The target is a NIF system FeS cluster assembly NifU C-terminal domain-containing protein from unclassified Enterobacteriaceae, possibly just one domain of it. The site is a mostly helical surface with a short loop at one edge, and the binder is a nanobody.

Target sequence: MNKKIEQNNNIQKLETQIRSYIINIINPILLKHGGSLQLKTVTIEKVALVKFVGGCQGCAMSQHTLNNWIVKELLNNFTELTNVQDITIHDINHFTYYK

Starting nanobody: QVQLVESGGGLVQAGGSLRLSCTASGYSIRILSAAWYRQAPGKERELVAAIFSGGRTIYADSVKGRFTISRDNTKNTVSLQMDSLKPEDTAVYYCNALIRDLRTGEAEVFWGQGTQVTVSS

Folding the sequences together gives this model.
């Protein structure tokens, strides 16, 4: 019981700190270019699930390159994370088959 | 307890220069990422410049080419060199930083209290 409470508190604390970083440092930059980053959750395996909303207009790099850079920045700053997973790819169960 | 303290603000003539400093007080800490914001009376707070953990920098269009953000982790300091100052740059400037506690490995965002920059014509 005590160990589960500490693990949940640690994950909630990590989630709060990542969300604060996104709100205060990442998103003011992205918002200038029409985008934002959302932290959906940090899993018990310490994977941060993130969603990129909108795009990066007027940026010097492609949207893909920018998103990859942000993912690496999160991993470098929050070393407890095992991974960052971009869940921007949406509802896949409505695939339109073509050919 | 970690605190961010800004210094270097003041009154300067248009065309002049100022260097703002933001120093993180505390033991066994490291600045990971930082930004400078400014807020003029009656206006929204706006991003001026940011520096990321890998050293990449970003600037607002209005200050690009005139302002330079830098970080010195041996002094736990983030600086904003402001050259070619204009009256439009008059504002309270705020430091914001993501700071790691090296003992716990935890990182947290802190804000400074602000320093006034006034550019006279």
């Amino acid at each position: 019981m005590n160990k589960k409470i500490e693990q949940n508190n640690n994950i909630q604390k990590l989630e709060t700190q990542i969300r604060s970083y996104i709100i205060n440092i990442i998103n003011p930059i992205l918002l200038k270019h029409g985008g934002s980053l959302q932290l959906k959750t940090v899993t018990i395996e310490k994977v941060a699930l993130v969603k990129f909303v909108g795009g990066c207009q007027g940026c010097a790099m492609s949207q893909h390159t920018l998103n990859n850079w942000i993912v690496k920045e999160l991993l470098n700053n929050f070393t407890e994370l095992t991974n960052v997973q971009d869940i921007t790819i949406h509802d896949i169960n409505h695939f339109t088959y073509y050919k | 307890q970690v605190q961010l303290v800004e210094s270097g603000g003041g009154l300067v003539q248009a065309g002049g220069s100022l260097r703002l400093s933001c120093t993180a007080s505390g033991y066994s800490i490291r600045i990971l990422s930082a930004a400078w914001y400014r807020q003029a009376p009656g206006k929204e707070r706006e991003l001026v410049a940011a520096i990321f953990s890998g050293g990449r920098t970003i600037y607002a269009d209005s200050v690009k080419g005139r302002f330079t953000i830098s970080r010195d982790n041996t002094k736990n300091t983030v600086s904003l060199q402001m050259d070619s100052l204009k009256p439009e740059d008059t504002a309270v400037y705020y430091c914001n930083a993501l700071i790691r506690d090296l003992r716990t490995g935890e990182a947290e965002v802190f804000w400074g209290q602000g320093t006034q920059v006034t550019v006279s014509s």

The site runs from target Lys13 to Lys32 and from Trp69 to Asn77, with Phe78, Thr79 and Glu80 in the loop. Numbering is sequential along each chain rather than following an antibody scheme. All structures and binding changes here are computed, not measured. Each step makes replacements in the nanobody and is compared with the parent sequence, the best design up to that point.

The first step, N96Q/L98M in CDR3, is strongly disfavored by the calculation. In the parent, binder Leu98 rests against target Tyr21, Asn77 and Phe78, while Asn96 only grazes target Asn24 and Ile25. The longer side chains may fit poorly, but the variant has no reliable pose, and neither replacement can be singled out.

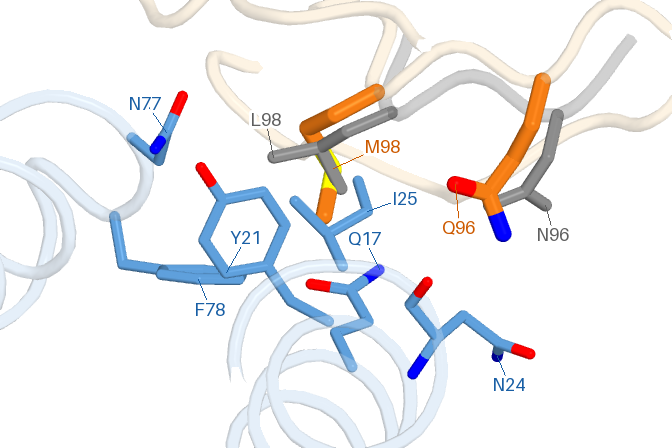
N96Q/L98M near target Tyr21, Asn24, Ile25, Asn77 and Phe78, with old side chains gray, new ones orange and target residues blue. Only one of the repeated predictions is pictured each time, with dashes for its possible hydrogen bonds; the discussion ignores those that don't recur across predictions.

S33A, in CDR1, is expected to enhance affinity. The serine both packs against target Tyr21 and hydrogen-bonds to it, whereas alanine keeps only the packing. Burying a hydroxyl here may cost more than its hydrogen bond repays. This variant becomes the parent sequence.

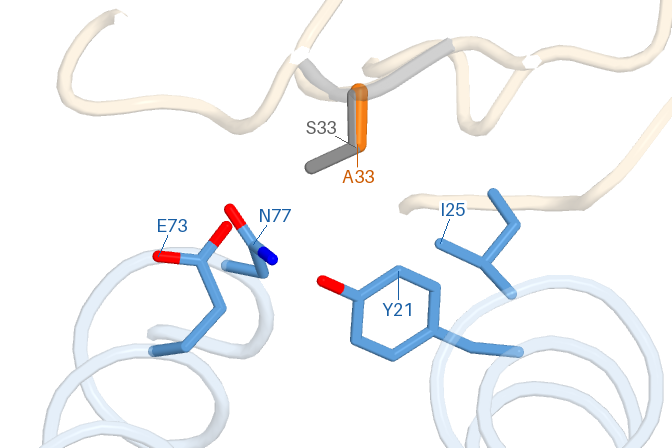
S33A beside target Tyr21 and Ile25.

With F52K in CDR2, predicted affinity falls sharply. Binder Phe52 lies against target Ile25, Ile29, Trp69 and Glu73, and the lysine variant cannot be placed with confidence. Despite the nearby glutamate, a flexible, charged chain is probably a poor substitute for a ring on this largely hydrophobic patch.

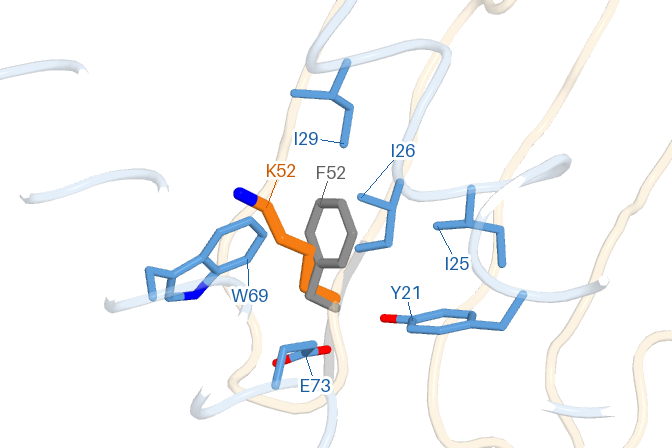
F52K laid onto the earlier design's pose, among target Ile25, Ile29, Trp69 and Glu73.

The calculation favors the CDR3 pair I99V/V109L. Position 99 has no lasting target contact in either form. Leu109 keeps the valine's packing on target Ser20 and Asn24, loses Tyr21, and makes a backbone hydrogen bond to Gln17. Nearby, binder Glu108 meets Gln17, and the backbone of binder Gly105 bonds to target Thr79. The loop seems to settle differently, though either replacement could be responsible. Both are carried forward.

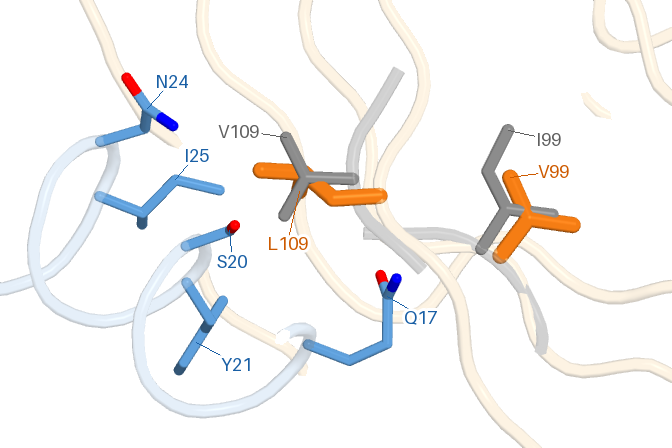
I99V/V109L with target Gln17, Ser20, Tyr21 and Asn24.

R100H, also in CDR3, is expected to reduce affinity. The arginine hydrogen-bonds to the backbone of target Asn76 and Asn77, while histidine merely brushes Thr79. It probably lacks the reach to serve those backbone carbonyls, and Arg100 stays.

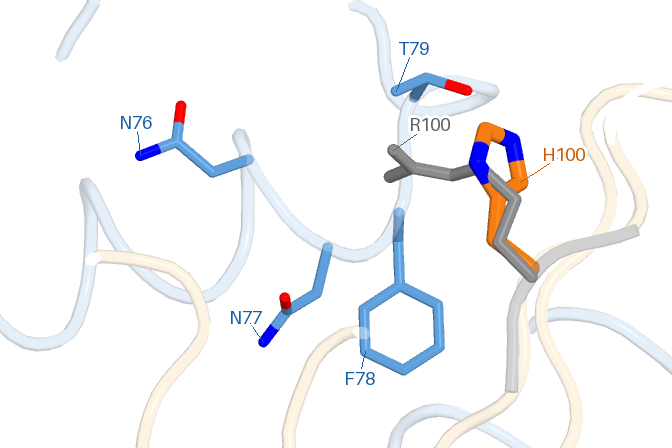
R100H near target Asn76, Asn77 and Thr79.

A33G leaves predicted affinity about where it was. Glycine gives up most of the packing on target Tyr21, but binder Leu109 now touches that ring and binder Asn96 bonds to target Asn24, which may compensate. The parent keeps alanine.

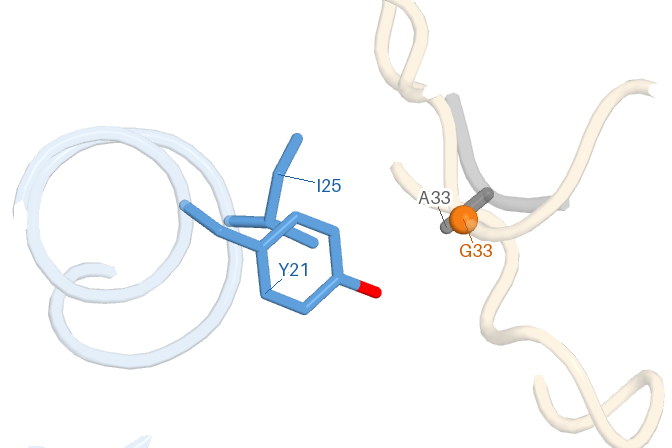
A33G next to target Tyr21 and Ile25.

The calculation is indifferent to R56I in CDR2. Arginine and isoleucine both lie against target Trp69, suggesting that this contact needs some side-chain surface but no positive charge. The parent is unchanged.

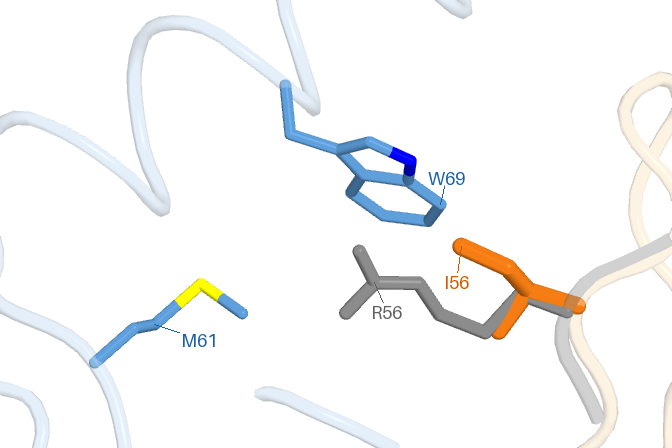
R56I with target Met61 and Trp69.

A33S/L109V, which restores two starting residues, is expected to reduce affinity substantially. Ser33 hydrogen-bonds to target Tyr21 and Glu73, and Val109 keeps the backbone bond to Gln17, so that bond does not require leucine. Elsewhere, the salt bridge from binder Asp61 to target Lys32 is lost, as is the bond from binder Gly105 to Thr79. The result fits the earlier preference for alanine, although it cannot separate the two positions.

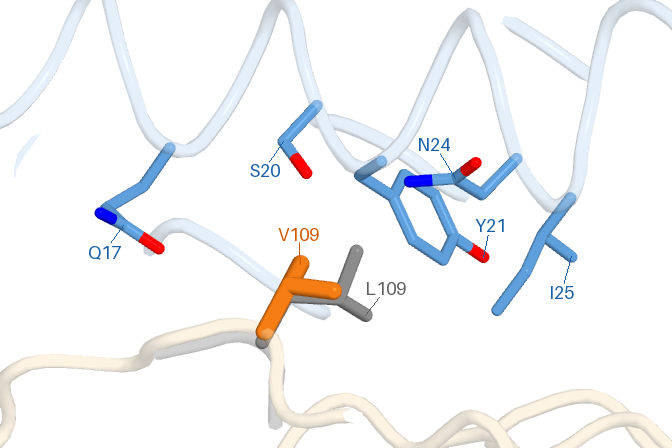
The L109V part of A33S/L109V, with target Gln17, Ser20, Tyr21 and Asn24.

I58V/G105T makes little difference to the calculation and is not kept. In CDR2, valine touches target Ile29 just as isoleucine does. In CDR3, threonine retains the backbone bond to target Thr79 and adds one from its side chain. That bond may be worth little, or the two replacements may offset each other.

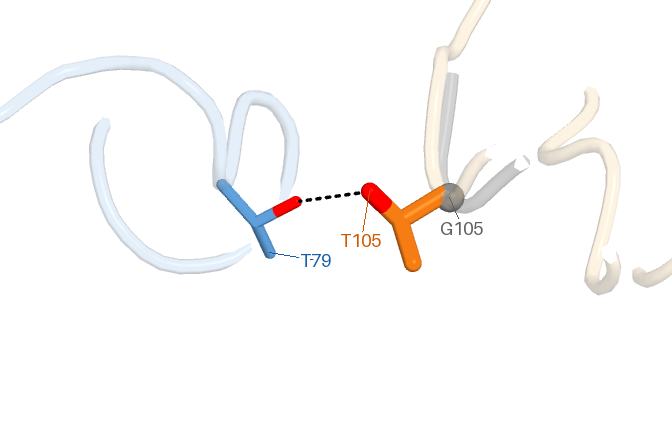
The G105T part of I58V/G105T, beside target Thr79.

Predicted affinity also holds steady with E108Q in CDR3. Glutamine has nearly the same shape as glutamate and leans on target Gln17 in the same way, so the charge appears unimportant. Glu108 remains.

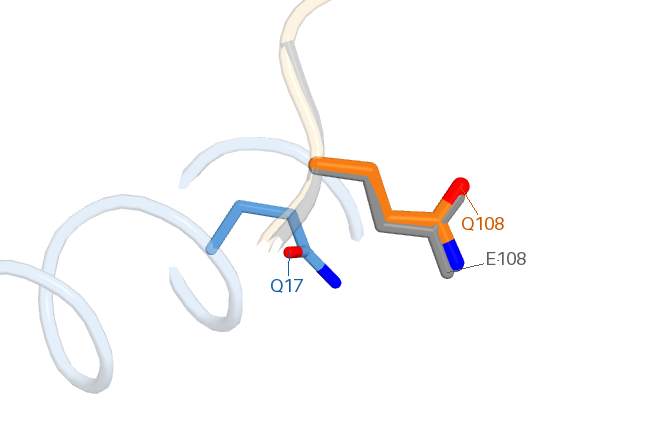
E108Q against target Gln17.

A107P, one position earlier, is disfavored by the calculation. Proline preserves the alanine's contact with target Phe78, but the backbone bond from binder Gly105 to target Thr79 disappears. The ring restricts the backbone and may hold CDR3 in a less suitable shape.

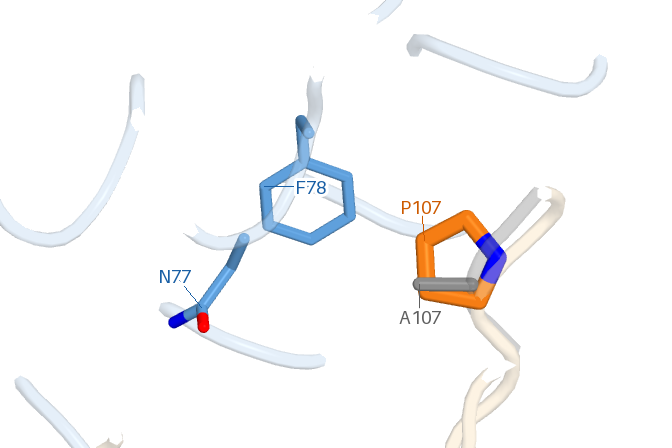
A107P near target Asn77 and Phe78.

A large drop in affinity is predicted for L32H in CDR1. Leucine simply packs against target Asn77, while histidine also hydrogen-bonds to it and to the backbone of Asn76. Meanwhile, binder Ser53 loses its bond to Asn77, and binder Arg100 loses its hold on the Asn76 and Asn77 backbone. The histidine seems to displace better partners.

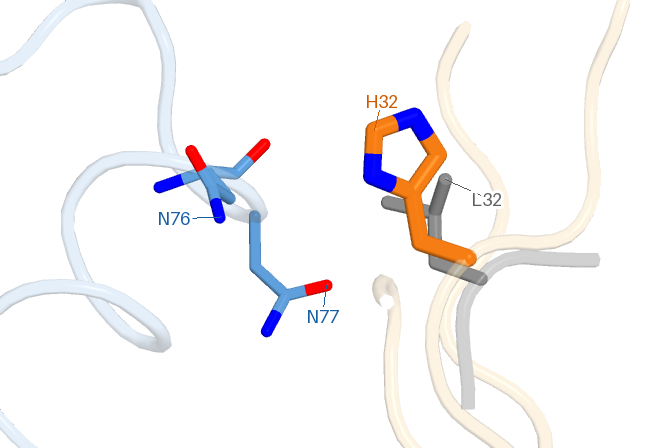
L32H with target Asn76 and Asn77.

The calculation strongly disfavors A107Y. Where alanine touches only target Phe78, tyrosine also reaches Gln17, Asn77 and Thr79, making hydrogen bonds along the way. Yet binder Arg100 again leaves the Asn76 and Asn77 backbone, this time for Thr79, and binder Gly105 loses its bond to Thr79. The bulky ring probably disturbs more than it adds.

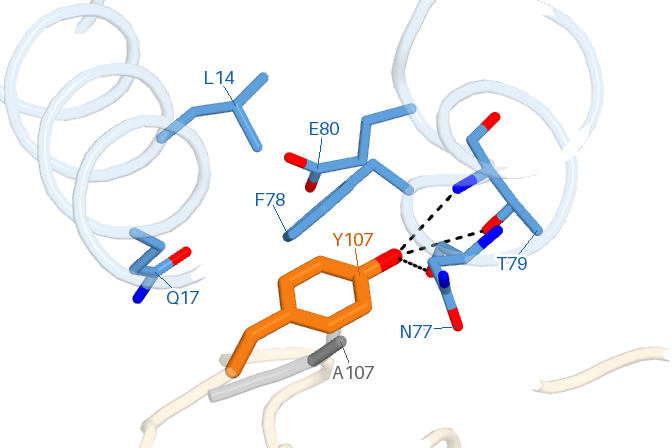
A107Y among target Gln17, Asn77, Phe78 and Thr79.

L98I is expected to reduce affinity markedly. Isoleucine touches the same target residues as leucine, Tyr21, Asn77 and Phe78, so the direct contacts do not explain the result. Its branch sits closer to the backbone and may shift the fit: the bonds from binder Ser53 to target Asn77 and from binder Gly105 to target Thr79 both vanish.

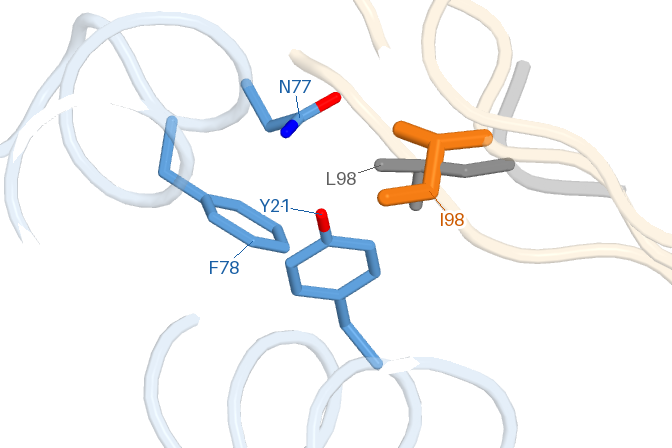
L98I against target Tyr21, Asn77 and Phe78.

I58F is favored by the calculation. Phenylalanine keeps the contact with target Ile29 and extends to Lys32, where its flat ring can plausibly cover the hydrocarbon part of the lysine. Phe58 joins the parent sequence.

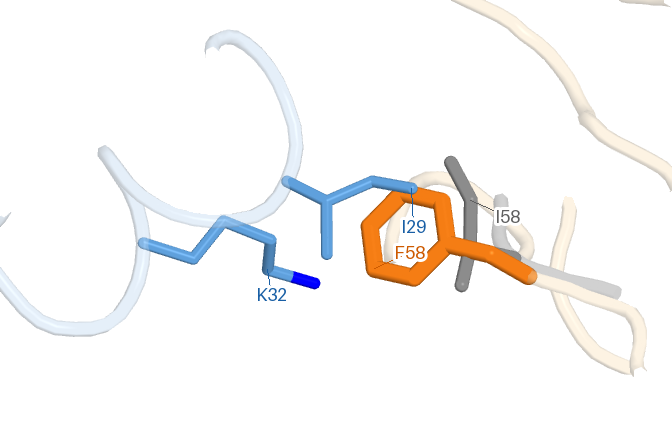
I58F with target Ile29 and Lys32.

For F58L/E108N, predicted affinity declines. Leu58 still touches target Ile29 but no longer reaches Lys32. Asn108 gains a hydrogen bond to target Gln17, while binder Leu109 loses its backbone bond to that residue. Losing the ring is a plausible cause, but the asparagine may contribute, and neither replacement is kept.

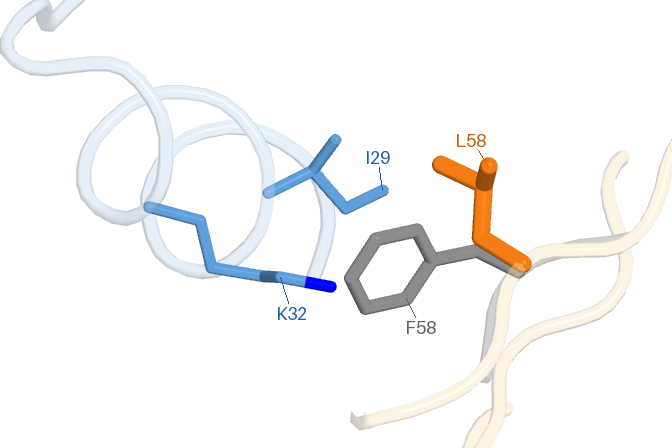
The F58L part of F58L/E108N, near target Ile29 and Lys32.

E106F, in CDR3, brings no clear change in expected affinity. The glutamate forms a salt bridge with target Lys13 but also sits near the like charge of Glu80. Phenylalanine removes both interactions and packs on Lys13 and Gln17, apparently an even trade. The parent keeps Glu106.

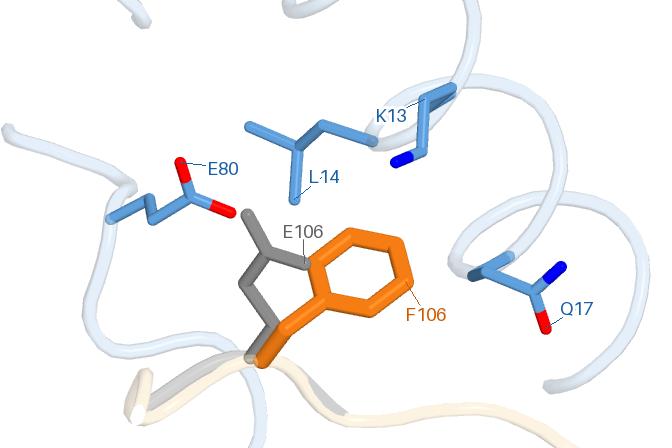
E106F among target Lys13, Gln17 and Glu80.

The best design overall carries S33A/I58F/I99V/V109L. It has a confidently modelled interface and is strongly favored by the calculation over the starting nanobody.

Final sequence: QVQLVESGGGLVQAGGSLRLSCTASGYSIRILAAAWYRQAPGKERELVAAIFSGGRTFYADSVKGRFTISRDNTKNTVSLQMDSLKPEDTAVYYCNALVRDLRTGEAELFWGQGTQVTVSS

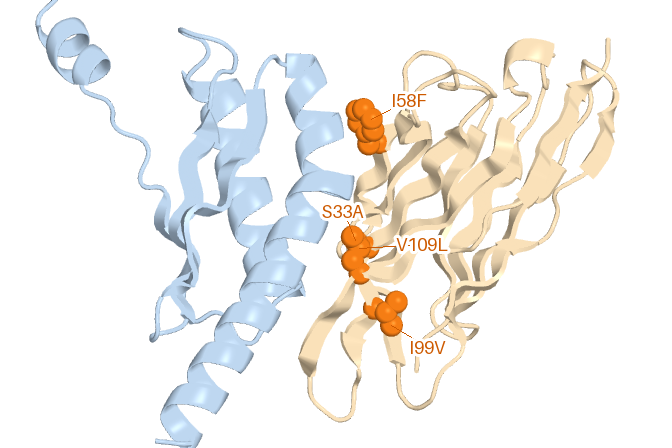
The final complex, with the target pale blue, the binder pale orange and side chains that differ from the start as orange spheres.

Against this target, the predictions favor a closely fitted hydrophobic core. Binder Phe52 covers the patch around target Ile25, Ile29 and Trp69, and Leu98 meets Tyr21 and Phe78, where even isoleucine is a poor substitute. Position 33 does best with a small side chain lacking a hydroxyl, and position 58 with an aromatic ring that spans target Ile29 and Lys32. Leu109, against target Ser20 and Asn24, is favored together with Val99.

At the polar edge, the predictions favor keeping binder Arg100 on the backbone of target Asn76 and Asn77 and binder Ser53 bonded to Glu73 and Asn77, flanked by a nonpolar Leu32 and a small Ala107. Binder positions 56, 106 and 108 are more forgiving, and each can lose its charge at little predicted cost. The choices to avoid are lysine at 52, proline or a bulky ring at 107, and histidine at 32 or 100. New hydrogen bonds do not by themselves improve the prediction, least of all when they displace those already holding the target's helix end and loop.